Researcher: The target is a eukaryotic UBC-like protein: MAKIPRNFKLMEELEKGEKGIGDGTCSYGLKDGDDMLMSNWNGTILGPGHSVHENRIYSLSLYCGDHYPDVPPTVSFVSRINLPCVNQQTGQVDSSRLACLSNWKRTYGLETVLTELRREMASPQNRKLPQPPEGTFY

The starting minibinder is: NLFEGLSPKEQKVQRKRIIRILRQKIRETKDMIKRLKKRMAKTGKKKQYAMSEAVFKEAIAFLKELKKELKELKQ

Modelled complex:
Amino acid sequence: MAKIPRNFKLMEELEKGEKGIGDGTCSYGLKDGDDMLMSNWNGTILGPGHSVHENRIYSLSLYCGDHYPDVPPTVSFVSRINLPCVNQQTGQVDSSRLACLSNWKRTYGLETVLTELRREMASPQNRKLPQPPEGTFY
Amino acid sequence: NLFEGLSPKEQKVQRKRIIRILRQKIRETKDMIKRLKKRMAKTGKKKQYAMSEAVFKEAIAFLKELKKELKELKQ
């Protein structure tokens, strides 16, 4: 069966991000609106309630390479966060430690990644982890 | 192979499911083509036009492949 092409999928994601995704606790958009290849994206996650992340807004950078969506995006936090799947020196999300990145399906997208990261923040293991000061960056 | 390992009855069910998926993708792709035409007509910026035009060409080729697959499955 024919697979959705990379740029067609990214245009669909761009339009969805412009309208708002899910319940509004995550958002994403192009880093540069003139990025013809739609490779570089900004993401935001509102820290979940009932966690140490509550009311914090986390900024992320996502990169969709030439083989997206056959391969996952690479993902880095810009805002500092203490989370097991995030490298504390670089902010990079370790693909082996997030289910959607380690078991990637080409039907997943940027929303999938952001919502799974937010779910990790809310998990019992992570929701009380000591966090760096709000407003600090890698 | 989408039908590998399936009984004749299972193949018939899978065939109907694939046809439904293809028809939905065709509708979605046609809708995207309409929106891309609007983006190209509306933008005065060279890079924005080029981006939309590249996606438009991909969408046209994709639509052609989806229609070909649908025709083959309905034979």

How does it sit?

Modeller: All structures and outcomes here are computed predictions, untested by experiment. Two binder helices cover the target's N-terminal region. Binder T29, M32, V55, A59 and F62 surround target F8, while binder E58 hydrogen-bonds to the backbone where that target helix begins. Binder R35 and R39 form salt bridges with target glutamates, and binder M51 rests on the loop carrying target M36 and M38.

Researcher: Take that as the template. Binder K25 grazes target M1, Q48 hydrogen-bonds to target G33 and D34, and E69 touches target M1 and bonds to A2's backbone. Would you estimate that K25A, Q48F and E69R together strengthen, weaken or preserve binding?

Modeller: They weaken it greatly, by this estimate, and no reliable pose emerges. Lost hydrogen bonds may contribute, but the substitutions can't be separated.

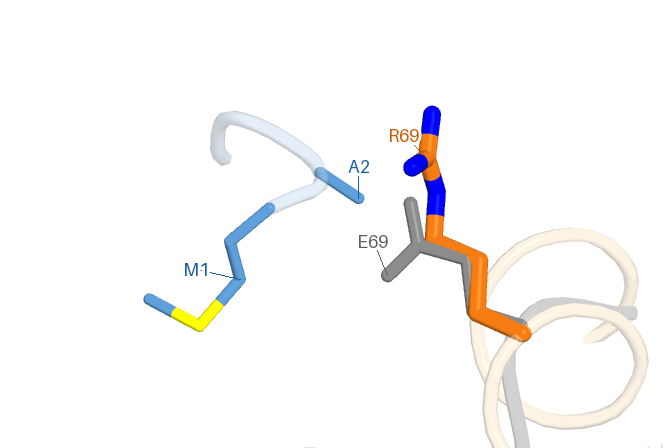
E69R beside target M1 and A2, with the old side chain gray, the new one orange and target residues blue. These views use one predicted model apiece and draw its polar contacts as dashes; only those that persist from model to model count as bonds in the text.

Researcher: Binder T29 touches target F8, V55 meets target N7, F8 and M11, and E58 bonds to target N7 and F8. True or false: T29V, V55N and E58H make a weaker binder.

Modeller: True, it is predicted to be far weaker, with no dependable placement. Disturbing both nonpolar packing and hydrogen bonds probably costs too much.

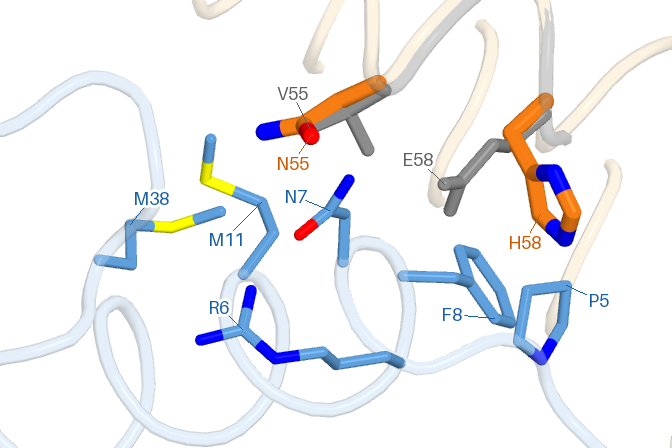
E58H and V55N near target N7, F8 and M11.

Researcher: Binder E58 also lies against target P5. Does E58Q alone weaken binding?

Modeller: Yes, in the prediction it does. Glutamine keeps the packing and the bond to target N7's backbone, but loses those to N7's side chain and F8's backbone. A carboxylate may better suit the exposed amides at a helix's start.

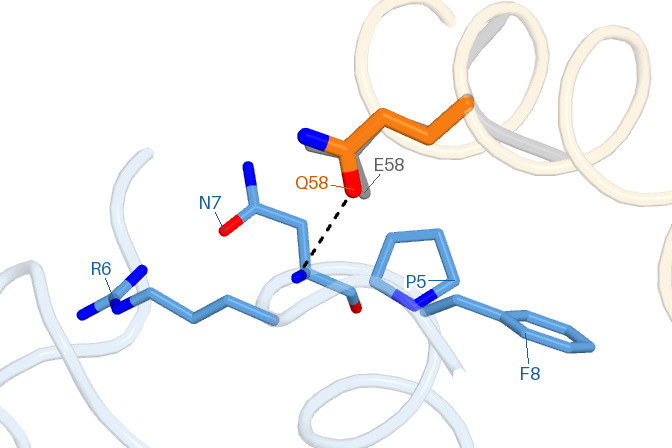
E58Q beside target P5, N7 and F8.

Researcher: Binder F62 covers target A2, K3, I4, P5 and F8. If the template acquires F62Y, which way would binding move?

Modeller: Upward, by prediction, so Y62 joins the template. Tyrosine retains target A2 through P5, though F8 drops out here. No new hydrogen bond appears, and the contacts don't explain the gain.

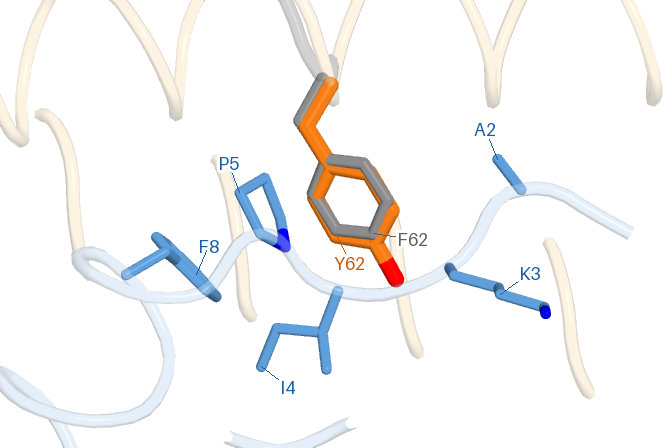
F62Y against target A2 through P5 and F8.

Researcher: Binder Y62 now lines that stretch. Does the Y62S mutant lose affinity?

Modeller: Yes, predicted affinity falls steeply, and the binder finds no convincing position. Serine keeps a hydroxyl but lacks the ring, suggesting that the broad aromatic surface matters.

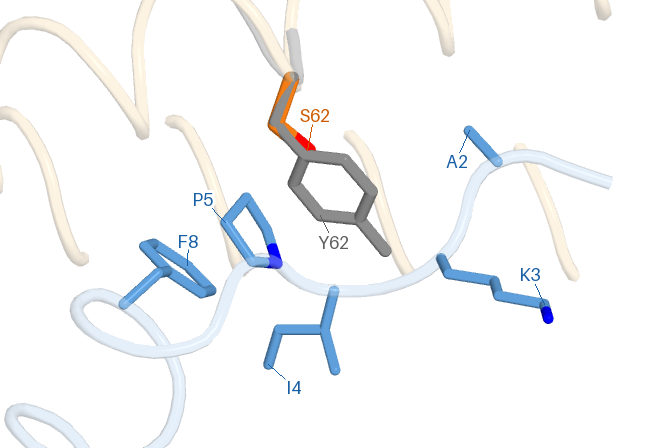
Y62S near target A2 through P5 and F8.

Researcher: Binder M51 touches target M11, M36 and M38, V55 sits by target F8, and E69 holds target A2's backbone. Does a mutant with M51I, V55L and E69W bind more tightly than the template?

Modeller: No; modelled binding is much weaker, and the pose is uncertain. Reshaped side chains may crowd the interface, and tryptophan can't replace the carboxylate as an acceptor, but neither cause is isolated.

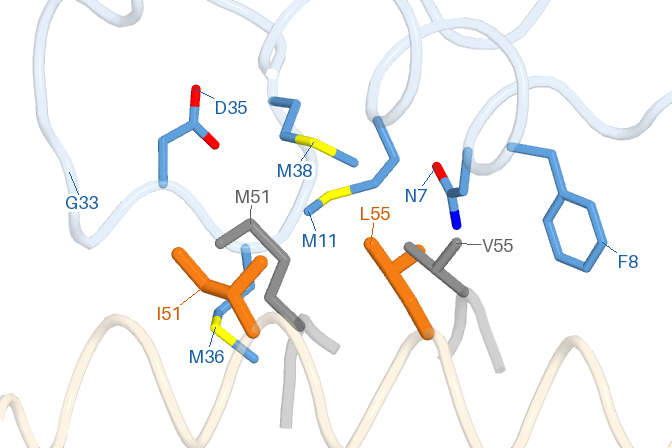
M51I and V55L among target F8, M11, M36 and M38.

Researcher: Binder S52 has no lasting target contact, while E69 meets target M1 and A2. What is your estimate for S52A with E69D?

Modeller: Binding strengthens, by this prediction, and both enter the template. D69 keeps the bond to target A2's backbone. Binder L2 and I18 gain target M1 as I21 loses it, and binder L66 reaches target A2. The shorter acid may let the terminus settle differently, while alanine may stabilize the binder's helix.

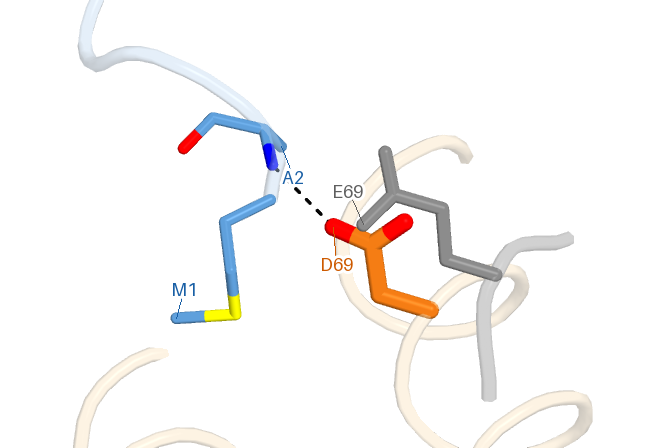
E69D beside target M1 and A2.

Researcher: Binder L22 and D69 touch target M1, and M32 spans target F8, M11, E12 and E15. True or false: L22E, M32S and D69R weaken binding.

Modeller: True, computed binding drops sharply. Binder S32 bonds to target E12 but packs only against F8, binder E22 merely brushes target M1, and R69 makes no stable contact. Losses at both patches probably add up.

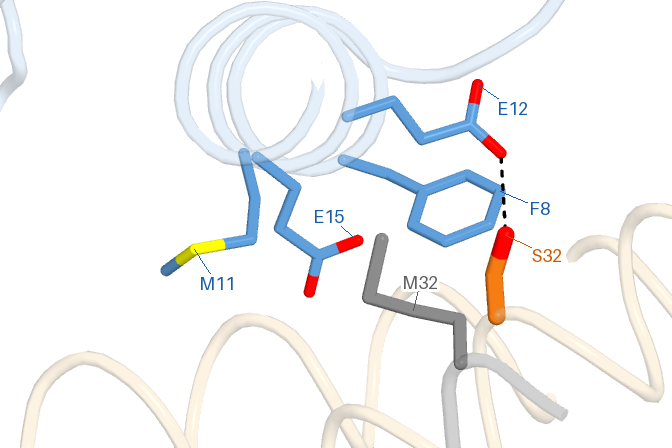
M32S facing target F8, M11, E12 and E15.

Researcher: Binder M32 has that wide reach, and K47 rests on target D34 and M36. Does M32L with K47A weaken binding?

Modeller: Yes, severely, in the prediction. L32 retains only target F8, and A47 only target D34; binder L2 and I18 also release target M1. Branched leucine may lack methionine's reach, though its effect isn't isolated.

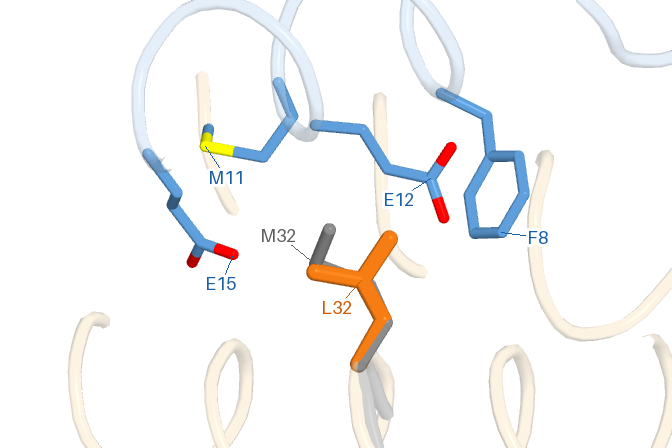
M32L facing target F8, M11, E12 and E15.

Researcher: Binder K47 meets that same loop, V55 contacts target N7, F8 and M11, and A59 touches target F8. With K47A, V55G and A59G, which way would binding move?

Modeller: Upward, the prediction says, and this becomes the template. The glycines hardly touch the target, but binder L36 gains target F8, M51 gains target L30, and A54 gains target N7. Less bulk may let the helices seat closer, outweighing a lost salt bridge to target E15 and hydrogen bond to G33. No single substitution earns the credit.

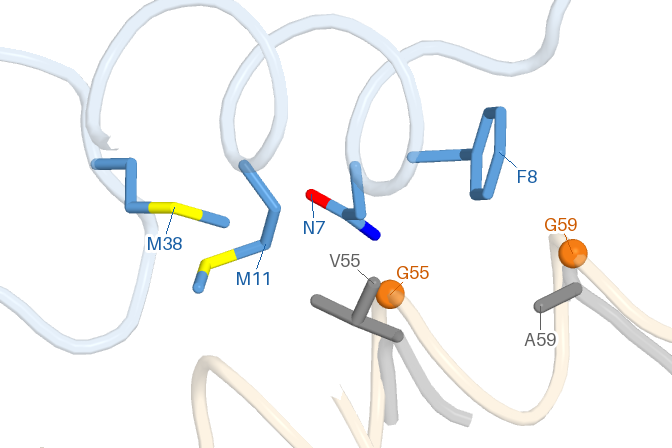
V55G and A59G opposite target N7, F8 and M11.

Researcher: Binder I18 now only skims target M1. Does the I18V mutant lose affinity?

Modeller: No, predicted affinity is preserved. Valine nestles against target M1, suggesting some tolerance at this edge. The template keeps I18.

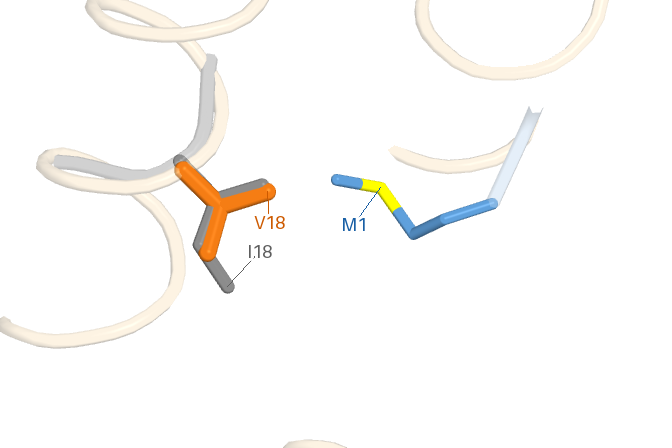
I18V beside target M1.

Researcher: Binder E58 bonds to target N7 and F8, and D69 to target A2. Does the mutant with E58I and D69W bind more tightly?

Modeller: No; it is expected to bind far more weakly. I58 touches target P5 and W69 touches target M1, but both positions lose their hydrogen bonds. Nonpolar contact apparently can't replace them.

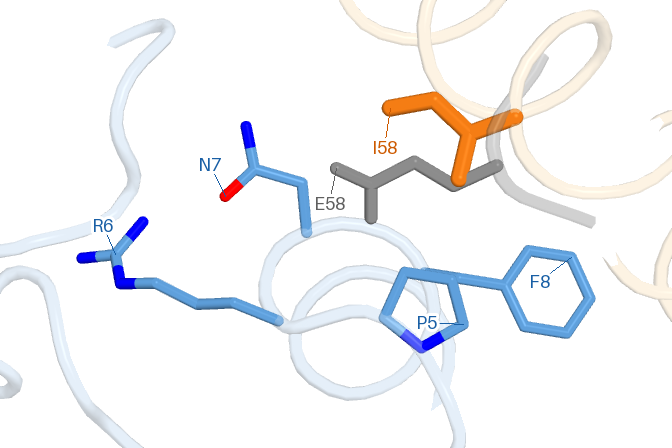
E58I near target P5, N7 and F8.

Researcher: Binder I18 skims target M1, T29 touches target F8, and E58 caps the target helix. What do you estimate for I18L, T29A and E58Q?

Modeller: Binding is preserved, by this prediction, and the template stays. Q58 now holds both backbone bonds, A29 still touches target F8, and binder I33 and M51 gain target F8 and M11 respectively. The cost of glutamine seems to depend on its surroundings.

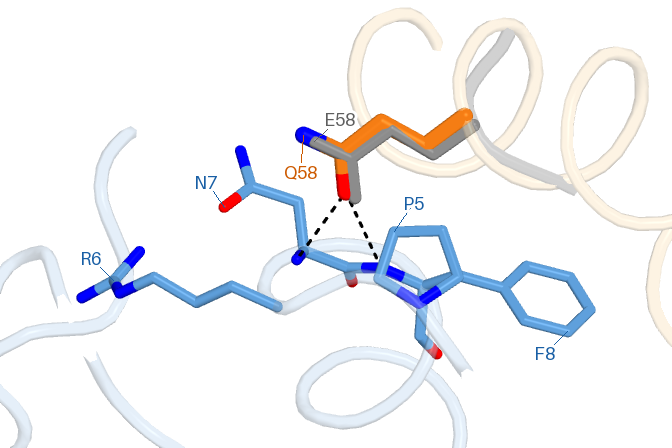
E58Q alongside target P5, N7 and F8.

Researcher: Binder A52 grazes target M11, A54 rests on target N7, and G55 skims target N7, F8 and M11. True or false: A52M, A54K and G55V weaken binding.

Modeller: True, modelled binding is weaker. M52 and V55 make fuller contact, but K54 only brushes target N7 and L37, and binder M32, L36 and A50 lose target E15, F8 and M36 respectively. Added bulk may prop the surfaces apart.

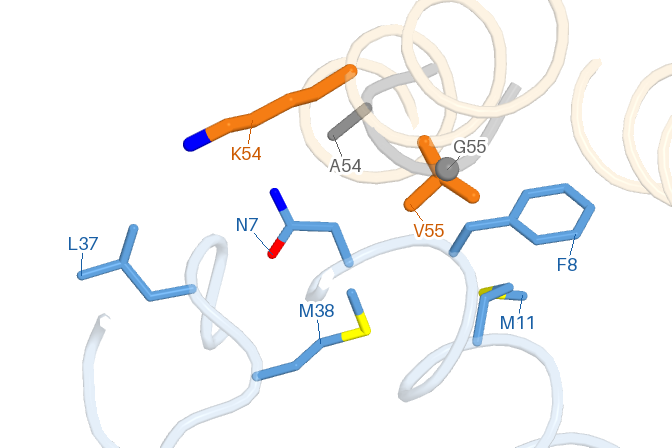
G55V and A54K near target N7, F8, M11 and L37.

Researcher: Binder A47 touches target D34 and M36, while D69 holds target M1 and A2. Does A47K with D69E weaken binding?

Modeller: Yes, drastically, by prediction, leaving no trustworthy pose. Both residues occur in the starting design, so perhaps the altered seating no longer accommodates one or both.

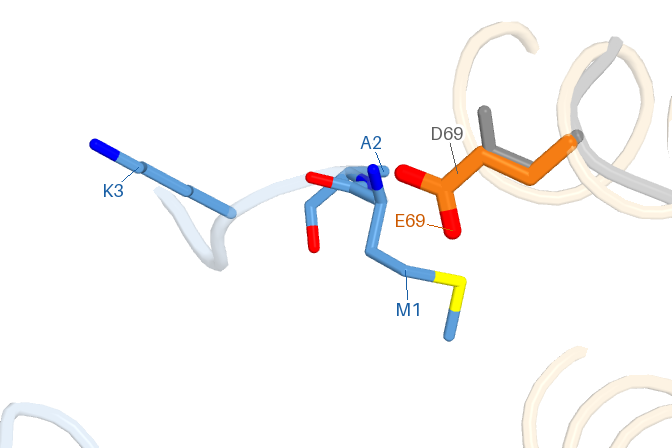
D69E near target M1, A2 and K3.

Researcher: Binder Q11 has no regular target contact, Q48 grazes target G33, and A54 touches target N7. Given Q11E, Q48E and A54M, where would binding move?

Modeller: Probably nowhere; predicted binding stays flat, and the template is unchanged. Neither glutamate engages the target, and M54 keeps target N7, so there seems to be room at 54.

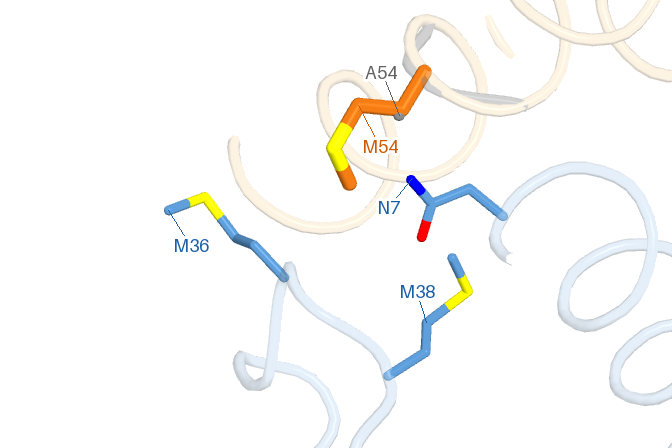
A54M beside target N7, M36 and M38.

Researcher: Binder Q14 also lacks a steady partner, while A47 meets target D34 and M36, and A54 target N7. Does the mutant with Q14R, A47K and A54M lose affinity?

Modeller: No, computed affinity holds, and the template stands. R14 stays unengaged, K47 keeps both loop contacts, and M54 adds target L37. Tolerance of lysine here points toward D69E, or the pairing, as the trouble in the earlier double mutant.

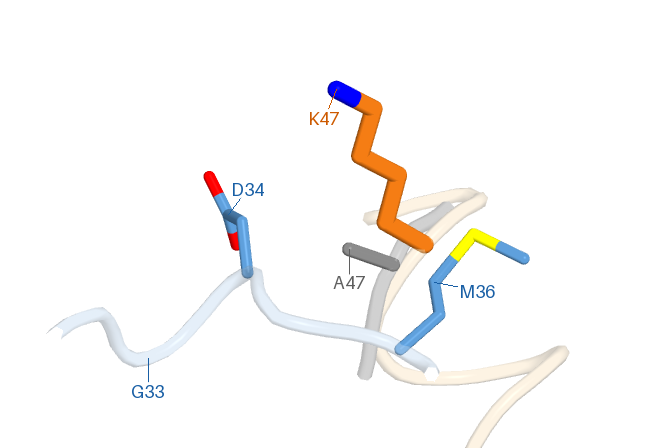
A47K beside target G33, D34 and M36.

Researcher: Binder E58 touches target P5 and bonds to N7 and F8. Does the E58D mutant bind more tightly than the template?

Modeller: No, predicted binding is essentially unchanged, so E58 stays. Aspartate keeps only the hydrogen bond to target N7's backbone, but lies against P5, N7 and F8. Retaining the charge may suffice.

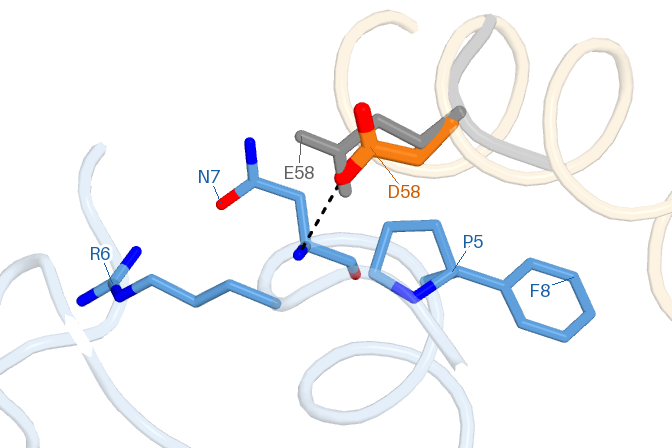
E58D beside target P5, N7 and F8.

Researcher: Which design comes out best overall?

Modeller: The one carrying K47A, S52A, V55G, A59G, F62Y and E69D, predicted to be far better than the start, with a confidently modelled interface: NLFEGLSPKEQKVQRKRIIRILRQKIRETKDMIKRLKKRMAKTGKKAQYAMAEAGFKEGIAYLKELKKDLKELKQ

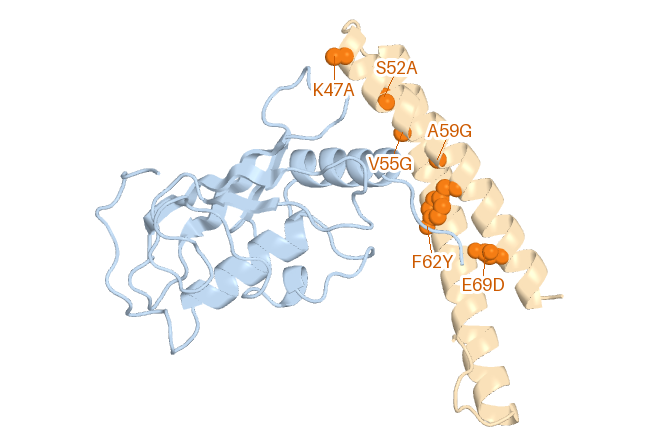
The final complex, with the target pale blue, the binder pale orange and side chains that differ from the start as orange spheres.

Researcher: What does this target want from a binder?

Modeller: The predictions favor an aromatic ring at binder 62, preferably tyrosine, along target A2 through P5. They favor hydrogen-bond acceptors on either side: an acid at binder 58 for the backbone around target N7, with glutamine tolerated in one setting, and aspartate at binder 69 for target A2.

Around target F8 and M11, they favor a long, flexible methionine at binder 32 and minimal side chains at 55 and 59, though that evidence comes from combined substitutions. Binder M51 covers the loop around target M36, and binder R35 and R39 pair with target E15 and E18. The predictions argue against removing the ring at 62, shortening 32, adding bulk around 55, or putting nonpolar or basic residues at 58 and 69.